# Fitting a helical minibinder to a peroxiredoxin

The binder covers a surface of a Cytophagales peroxiredoxin formed by loops and the helices beside them. One side presents a tryptophan, a proline and a threonine, while the other carries acidic side chains interspersed with lysines and hydrophobic residues.

Target sequence: MNKLFILLILSTFLFSCAEKTPFDKGEPAPKFETTDVEGNKQTIEQHTQKGKIVMLYFWADWCPTCKQEFPETQTYYEKLQKEGLEILAINVKQPKEASTKFKEQFGATFPMLIDEDGKISDLYKVEELPTNFFIDEEGKIIRKIVGWVSDKQAEVILKQQK

Starting minibinder, 81 residues: DLFTEEERQEMREIQRVAQNPNITYEEFRNAYSRYQLLYHRLYRRFNPRERRLMQRYFRRFRREFRRLFRYFFREERRERR

Modelled complex:
């Protein structure tokens, strides 16, 4: 590659590198209050103040990746909740019934939060599904993962906080 | 040849729908679902090197669907409509 081609690539990268990634590591997680499908009030603070690491899981029923992940996510939740993980699943701009059906179909036991008007999803600047945020005991975002979160990833993140 | 002809046809159709300036919310959700299903089928079929190549091809799809996501779901956009 010649010198001019390299300069053009670098210039393009500088413009592309200016693309902002919402929520750098260590930023405070935006606060919200909602209800889950069982009618319980849900905030991040009610879990982090108990020393939990919170995984926010943004999903929709028209997201095949989300549906494909749920059995594994439920399986590692059963293990990792005993080690301090909480999962708050946030249903992007769908009625409560989408979460109820999904819970029944996949046997989810983590809280399933209502975001029918999409305000929580917008607050977190969600642009892809699934999108995940890990939040520490101080309410700070420690990791953002776009796409599937494996049990190995969740376990590593949780152990790095202990 | 990384993709089959059937896979190329699906990619072309997804692209056609995603680039339609009059795309509806229903069409967006359907195209998003098709895009992810295709990605998973390819991922399962490919070895690690092929997966990296596939991911480069799919960067344009990812950019387009992120733009569509912002269009349909952002509060500022909804308030103007």
């Amino acid at each position: 590659m010649n010198k001019l081609f390299i300069l053009l690539i670098l210039s393009t990268f500088l413009f592309s590198c200016a693309e902002k990634t919402p929520f750098d590591k260590g930023e405070p997680a935006p606060k919200f209050e909602t209800t889950d499908v069982e009618g319980n009030k849900q905030t991040i603070e009610q879990h982090t103040q108990k020393g939990k690491i919170v995984m926010l899981y943004f999903w929709a029923d028209w997201c095949p990746t989300c549906k494909q992940e749920f059995p594994e996510t439920q399986t590692y939740y059963e293990k990792l909740q005993k080690e301090g993980l909480e999962i708050l699943a946030i249903n992007v701009k769908q009625p409560k019934e989408a979460s109820t059906k999904f819970k029944e179909q996949f046997g989810a036991t983590f809280p399933m939060l209502i975001d029918e008007d999409g305000k929580i999803s917008d607050l977190y600047k969600v642009e892809e599904l699934p999108t995940n945020f890990f939040i520490d005991e101080e309410g700070k975002i420690i990791r953002k993962i776009v796409g599937w979160v494996s049990d190995k990833q969740a376990e590593v993140i949780l152990k790095q906080q202990k | 040849d990384l993709f089959t002809e059937e896979e190329r046809q699906e990619m072309r159709e997804i692209q056609r729908v995603a680039q339609n300036p009059n795309i509806t919310y229903e069409e967006f959700r359907n195209a998003y679902s098709r895009y992810q299903l295709l990605y998973h089928r390819l991922y399962r079929r490919f070895n690690p090197r092929e997966r990296r190549l596939m991911q480069r091809y799919f960067r344009r799809f990812r950019r387009e669907f992120r733009r569509l996501f912002r269009y349909f779901f952002r509060e500022e956009r909804r308030e103007r409509r």

The binder meets this surface with its second and third helices and the loop that follows. All structures and binding effects here are computed estimates that would need testing in the laboratory. Each design adds its changes to the best design so far, initially the starting sequence.

## Design 1: R62K and F65T

Binder R62 forms a salt bridge with target E128, while binder F65 grazes target E127. In the model, R62K and F65T render the binder less sticky toward the target. The binder shifts, K62 only brushes E128, and T65 makes no lasting contact. Lysine keeps the charge but may lack the reach of arginine.

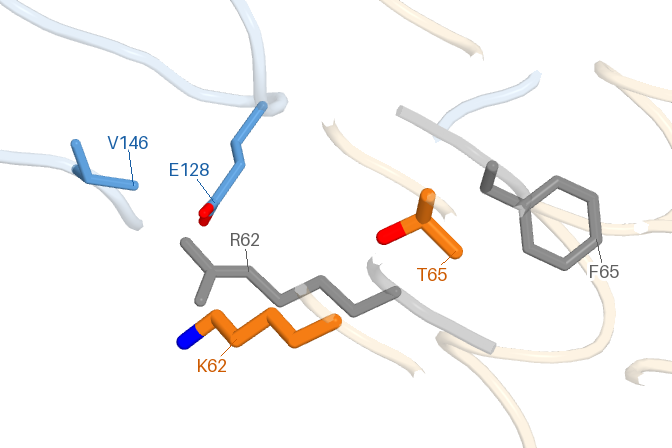
R62K and F65T near target E128 and V146, with old side chains gray, new ones orange and target residues blue. In every panel, a dashed line is a polar contact in that particular model; the description keeps to bonds found in a majority of the models.

## Design 2: R66Y and R74H

Binder R66 pairs with target E19, E127 and E128, and binder R74 with target D122 and E127. Carrying R66Y and R74H, the binder is predicted to be impaired in binding. Y66 rests on target E127 and H74 on target K125, but their salt bridges are gone, probably leaving the acidic patch short of positive partners.

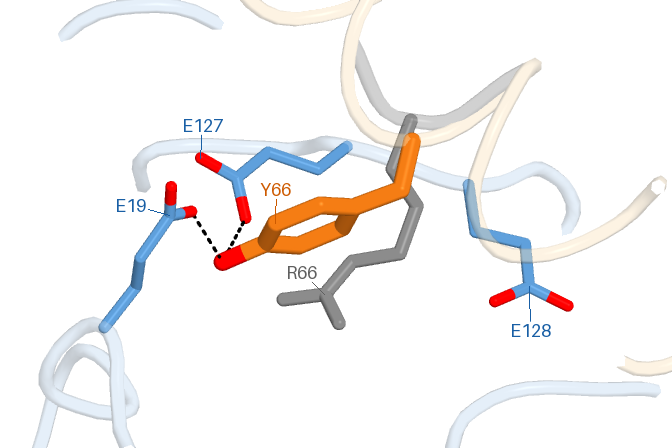
R66Y beside target E19, E127 and E128.

## Design 3: R29E and F69S

Binder R29 lies against target W62, and binder F69 covers target V126 through L129. R29E and F69S are predicted to reduce affinity sharply. No reliable bound arrangement emerges. Serine is probably too small to replace the ring, although the charge reversal may also contribute.

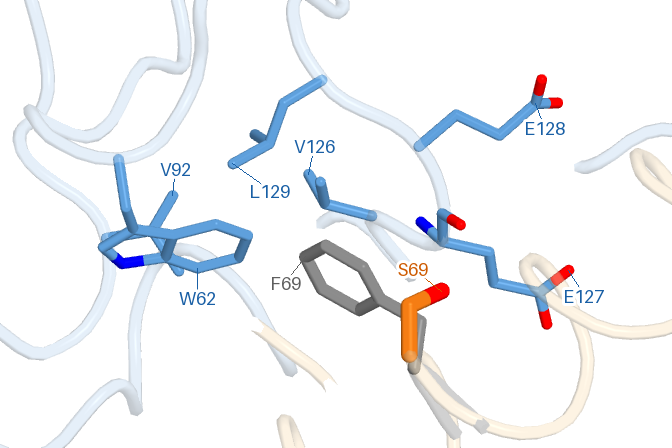
F69S overlaid on the earlier pose, with target W62, V92 and V126 through L129.

## Design 4: Y32K and E75Q

Binder Y32 touches target W62 and hydrogen-bonds to the backbone of target L129, while binder E75 sits near the like-charged target D122. According to the structural model, Y32K and E75Q greatly decrease binding. The binder's position becomes uncertain. Any relief of repulsion is presumably outweighed by losing tyrosine's ring and hydroxyl.

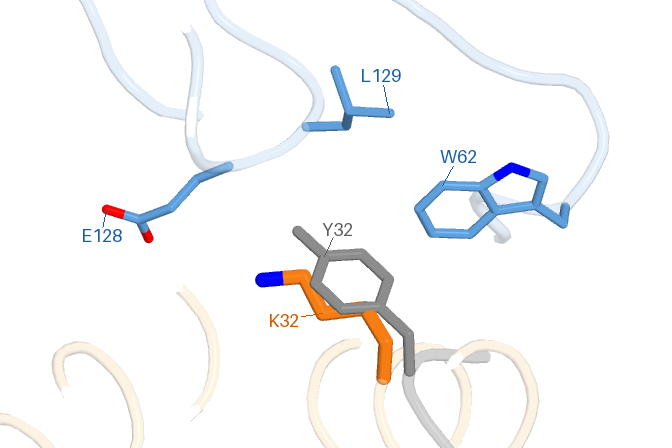
Y32K near target W62, E128 and L129.

## Design 5: R62A and R66M

Both binder arginines form salt bridges with target E128, and R66 also reaches target E19 and E127. With R62A and R66M, predicted affinity is lower. A62 loses contact, the binder shifts, and its F69 leaves target V126. M66 still lies against E127 and E128, suggesting that packing cannot substitute for charge here.

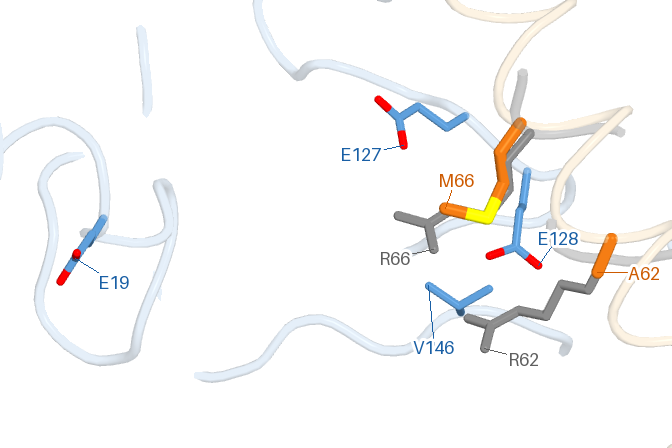
R66M and R62A near target E19, E127, E128 and V146.

## Design 6: R29Q and R77N

Binder R29 rests on target W62, while R77, in the binder's loop, has no persistent partner. R29Q and R77N appear favorable to predicted binding. Q29 still touches W62 and N77 remains free, so the contacts do not explain the gain. Both changes are carried forward in the new best design so far.

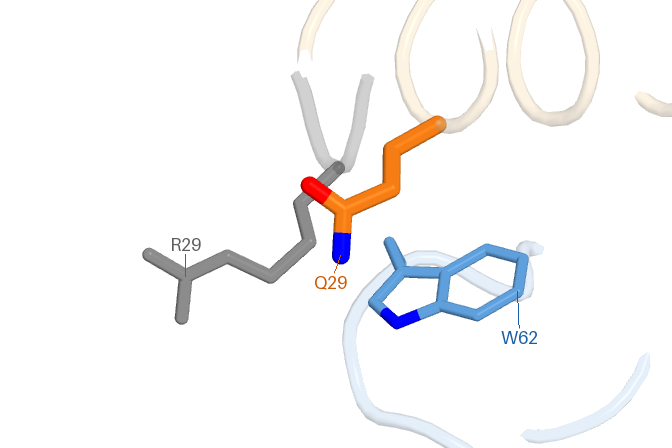
R29Q beside target W62.

## Design 7: F28L, Q36R, R59K and F65H

Binder F28 touches target W62, and binder Q36 lies on target P64 while hydrogen-bonding to target T65 and L129. Binder R59 is free and F65 is peripheral. In the model, these changes render the binder far less sticky, with no dependable placement. Arginine may fit poorly into glutamine's hydrogen-bond network, but no single change can be blamed.

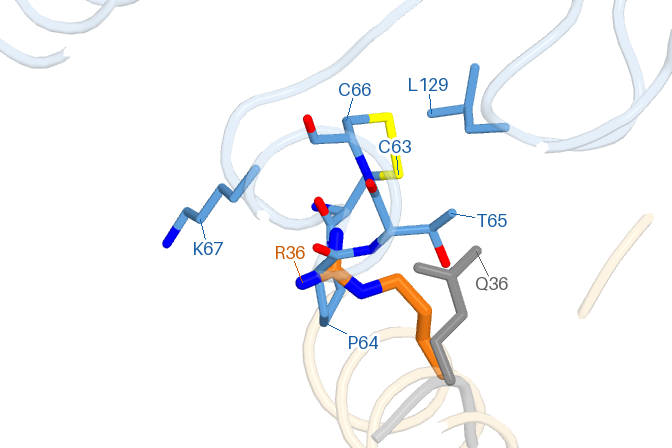
Q36R overlaid on the earlier pose, with target C63 through K67 and L129.

## Design 8: Y32M and R78S

Binder Y32 bridges target W62 and L129, while binder R78 hydrogen-bonds to the backbone of target D117 and G118. Carrying Y32M and R78S, the binder is severely impaired in predicted binding. M32 keeps the W62 contact but cannot make the hydrogen bond, and S78 loses its hold. Losing anchors at separate sites probably loosens the interface.

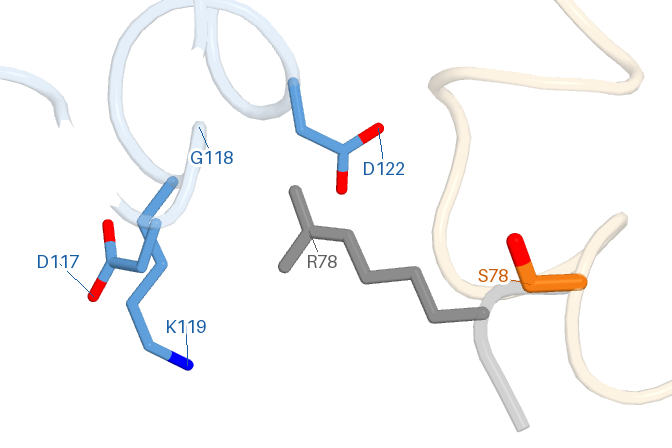
R78S near target D117, G118, K119 and D122.

## Design 9: F69K and R78Y

Binder F69 now contacts target W62 and E127 through L129, and binder R78 holds the backbone at target D117 and G118. F69K and R78Y are predicted to reduce affinity greatly. The model finds no convincing complex. Despite the nearby glutamates, position 69 may need a hydrophobic ring more than a positive charge.

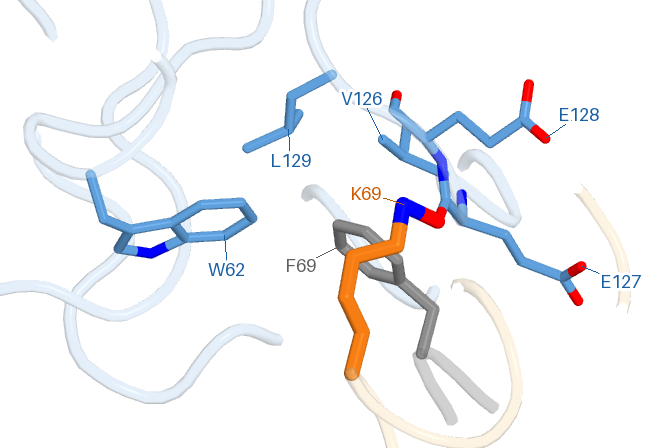
F69K among target W62 and V126 through L129.

## Design 10: Y32R, R62S, F69W and R74I

Binder Y32 and F69 both touch target W62 and L129, while binder R62 and R74 pair with target acids. According to the structural model, these changes decrease binding drastically. No trustworthy pose remains. With so many contacts disturbed, the result says little about tryptophan alone at position 69.

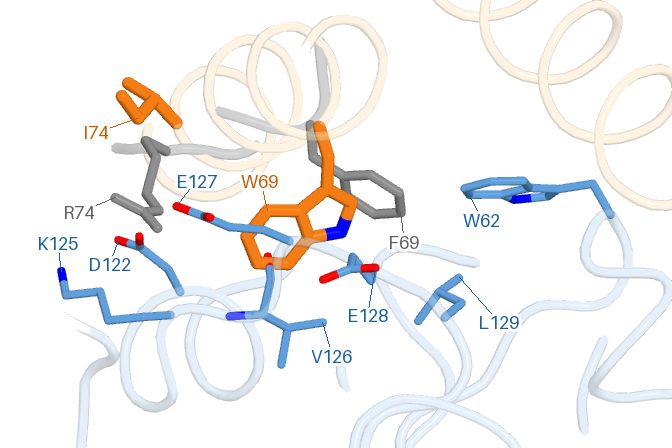
F69W and R74I overlaid on the earlier pose, with target W62, D122 and K125 through L129.

## Design 11: L37F, R44I, F72H and R74Q

Binder L37 touches target P64, and binder R44 skims target Q68. The binder's F72 backbone hydrogen-bonds to target K93, and its R74 pairs with target D122 and E127. With these changes, predicted affinity is much lower and the placement is unresolved. Crowding at P64 and lost salt bridges are both plausible causes.

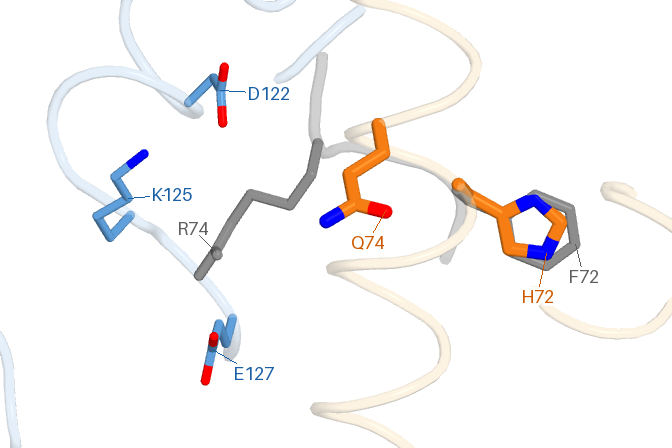
R74Q and F72H overlaid on the earlier pose, with target D122, K125 and E127.

## Design 12: S33A and F73L

Binder S33 lies on target P64, and binder F73 on target W62, V92 and K93. S33A and F73L seem inconsequential for predicted binding and are not kept. A33 retains P64, while L73 settles against target K93, S121 and D122. Binder E76 gains a salt bridge to K93 as binder F72 loses its hydrogen bond there, so gains and losses may cancel.

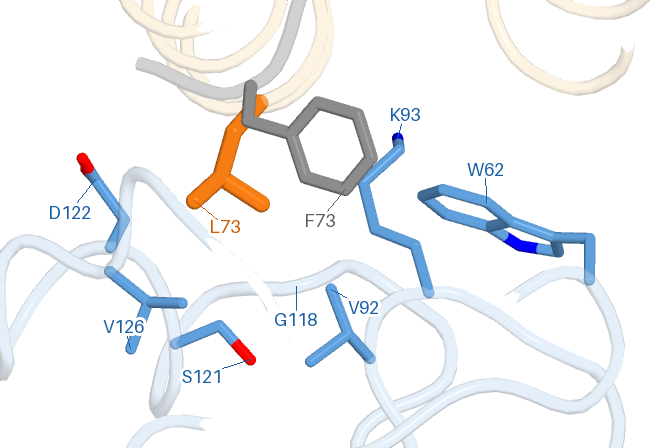
F73L near target W62, V92, K93, S121 and D122.

## Design 13: Y32F and R44F

Binder Y32 hydrogen-bonds to the backbone of target L129, and binder R44 lightly touches target Q68. In the model, Y32F and R44F render the binder less sticky. F32 packs against target W62, C63 and L129 without that bond, and F44 has no regular partner. The tyrosine hydroxyl probably matters, although its removal is not tested alone.

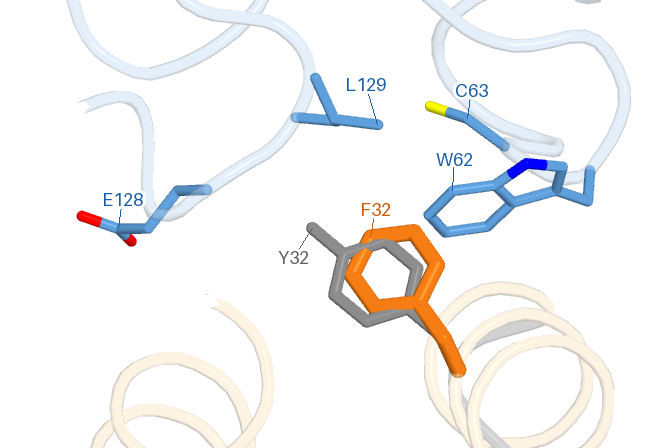
Y32F among target W62, C63, E128 and L129.

## Design 14: R66Y, F69Y, R70N and R78L

Binder R66 and R70 pair with target E127, binder F69 packs alongside, and binder R78 holds target D117 and G118. Carrying these changes, the binder is predicted to be strongly impaired. It adopts a different pose: Y66 takes roughly the site F69 held, Y69 and N70 hydrogen-bond to target K93, and L78 is free. The new contacts apparently cannot repay the lost salt bridges and loop anchor.

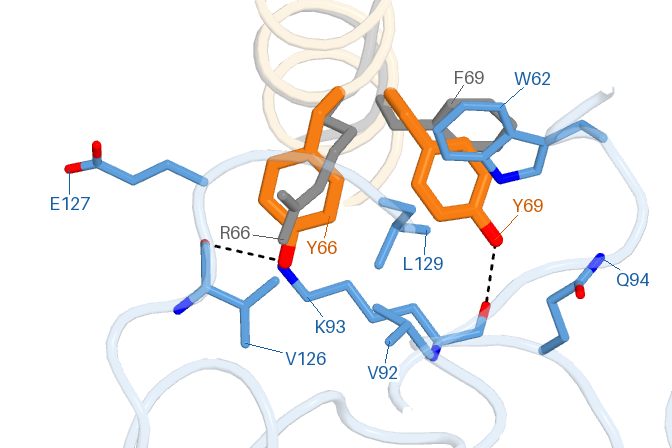
R66Y and F69Y, with the old binder overlaid on the new pose, near target W62, V92, K93, E127 and L129.

## Design 15: F28Y, L37F, R44H and F69R

Binder F28 and F69 contact target W62, binder L37 contacts target P64, and binder R44 just reaches target Q68. These changes are predicted to reduce affinity steeply, leaving no credible pose. Like lysine, arginine may be a poor substitute for the ring at position 69, though the other changes cloud that inference.

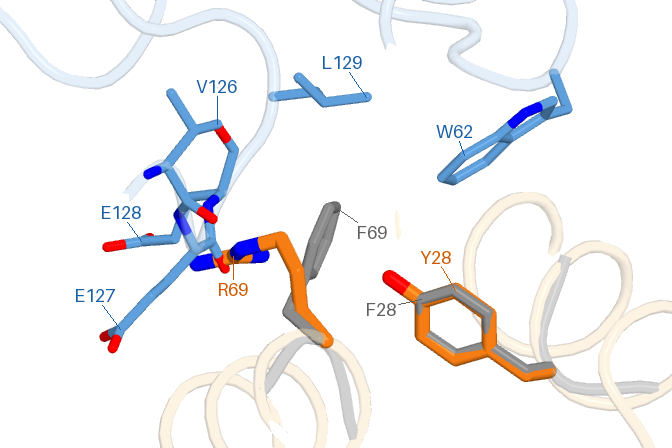
F69R and F28Y overlaid on the earlier pose, with target W62 and V126 through L129.

## Design 16: F28Y, Y57W, R59I and R60E

Of these binder positions, only F28 consistently touches the target, at W62. According to the structural model, the changes decrease binding. Y28 keeps that contact and the others remain free, while binder F69 and R74 lose some packing on target E128 and E127. The contacts at the changed positions offer no clear explanation.

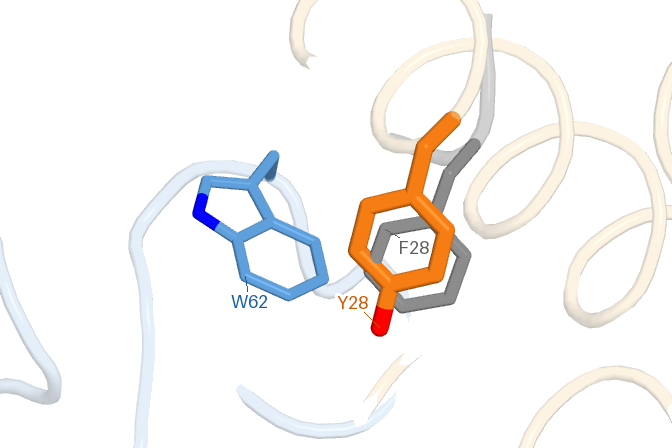
F28Y beside target W62.

## Design 17: Y25W, S33A, H40Q and F73L

Binder Y25 grazes target W62 and K93, binder S33 touches target P64, binder H40 hydrogen-bonds to target T65, and binder F73 lies on target W62, V92 and K93. With these changes, predicted affinity is higher, and all are kept.

The larger W25 ring packs against W62 and K93, A33 stays on P64, and Q40 hydrogen-bonds to both T65 and target Q68. L73 meets target K93, S121, D122 and V126, while binder R78 takes over from R74 in pairing with D122. Because S33A and F73L were neutral together, the gain probably involves Y25W, H40Q or their interplay with that pair.

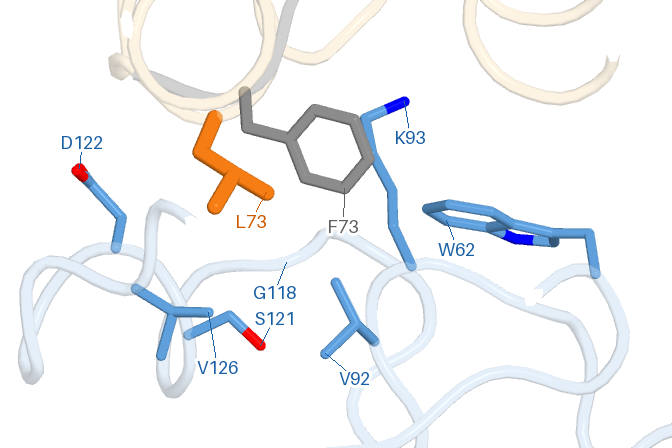
F73L near target W62, V92, K93, S121, D122 and V126.

## What this surface asks of a binder

Design 17 is the best overall, combining Y25W, R29Q, S33A, H40Q, F73L and R77N. It is predicted to bind far better than the starting design, with a confidently modelled interface.

Final sequence: DLFTEEERQEMREIQRVAQNPNITWEEFQNAYARYQLLYQRLYRRFNPRERRLMQRYFRRFRREFRRLFRYFLREENRERR

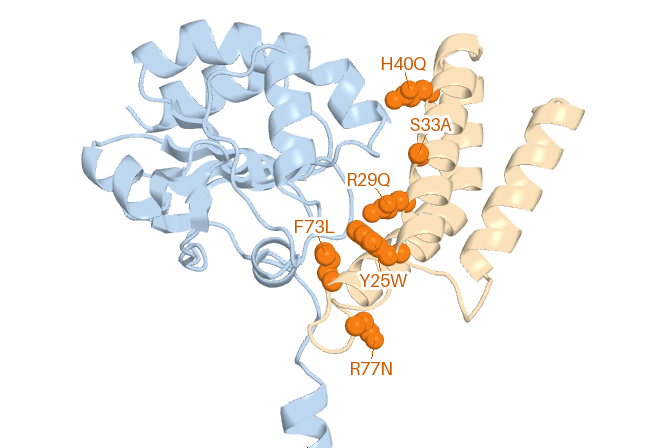
The final complex, with the target pale blue, the binder pale orange and side chains that differ from the start as orange spheres.

The predictions favor surrounding target W62 with aromatic binder residues: W25, F28, Y32 and F69. Tyrosine suits position 32, where it also bonds to the backbone of target L129. Every design replacing F69 fares far worse, though always with other changes present.

Around target P64, T65 and Q68, the models favor compact packing from binder A33 and L37 and neutral hydrogen-bonding side chains at Q36 and Q40. Binder position 73 accommodates leucine, and position 29 needs no charge.

For target D122, E127 and E128, the predictions favor arginines at binder positions 62, 66, 70 and 78. They argue against removing those charges, dropping the Y32 hydroxyl, or putting small polar or charged side chains in place of F69.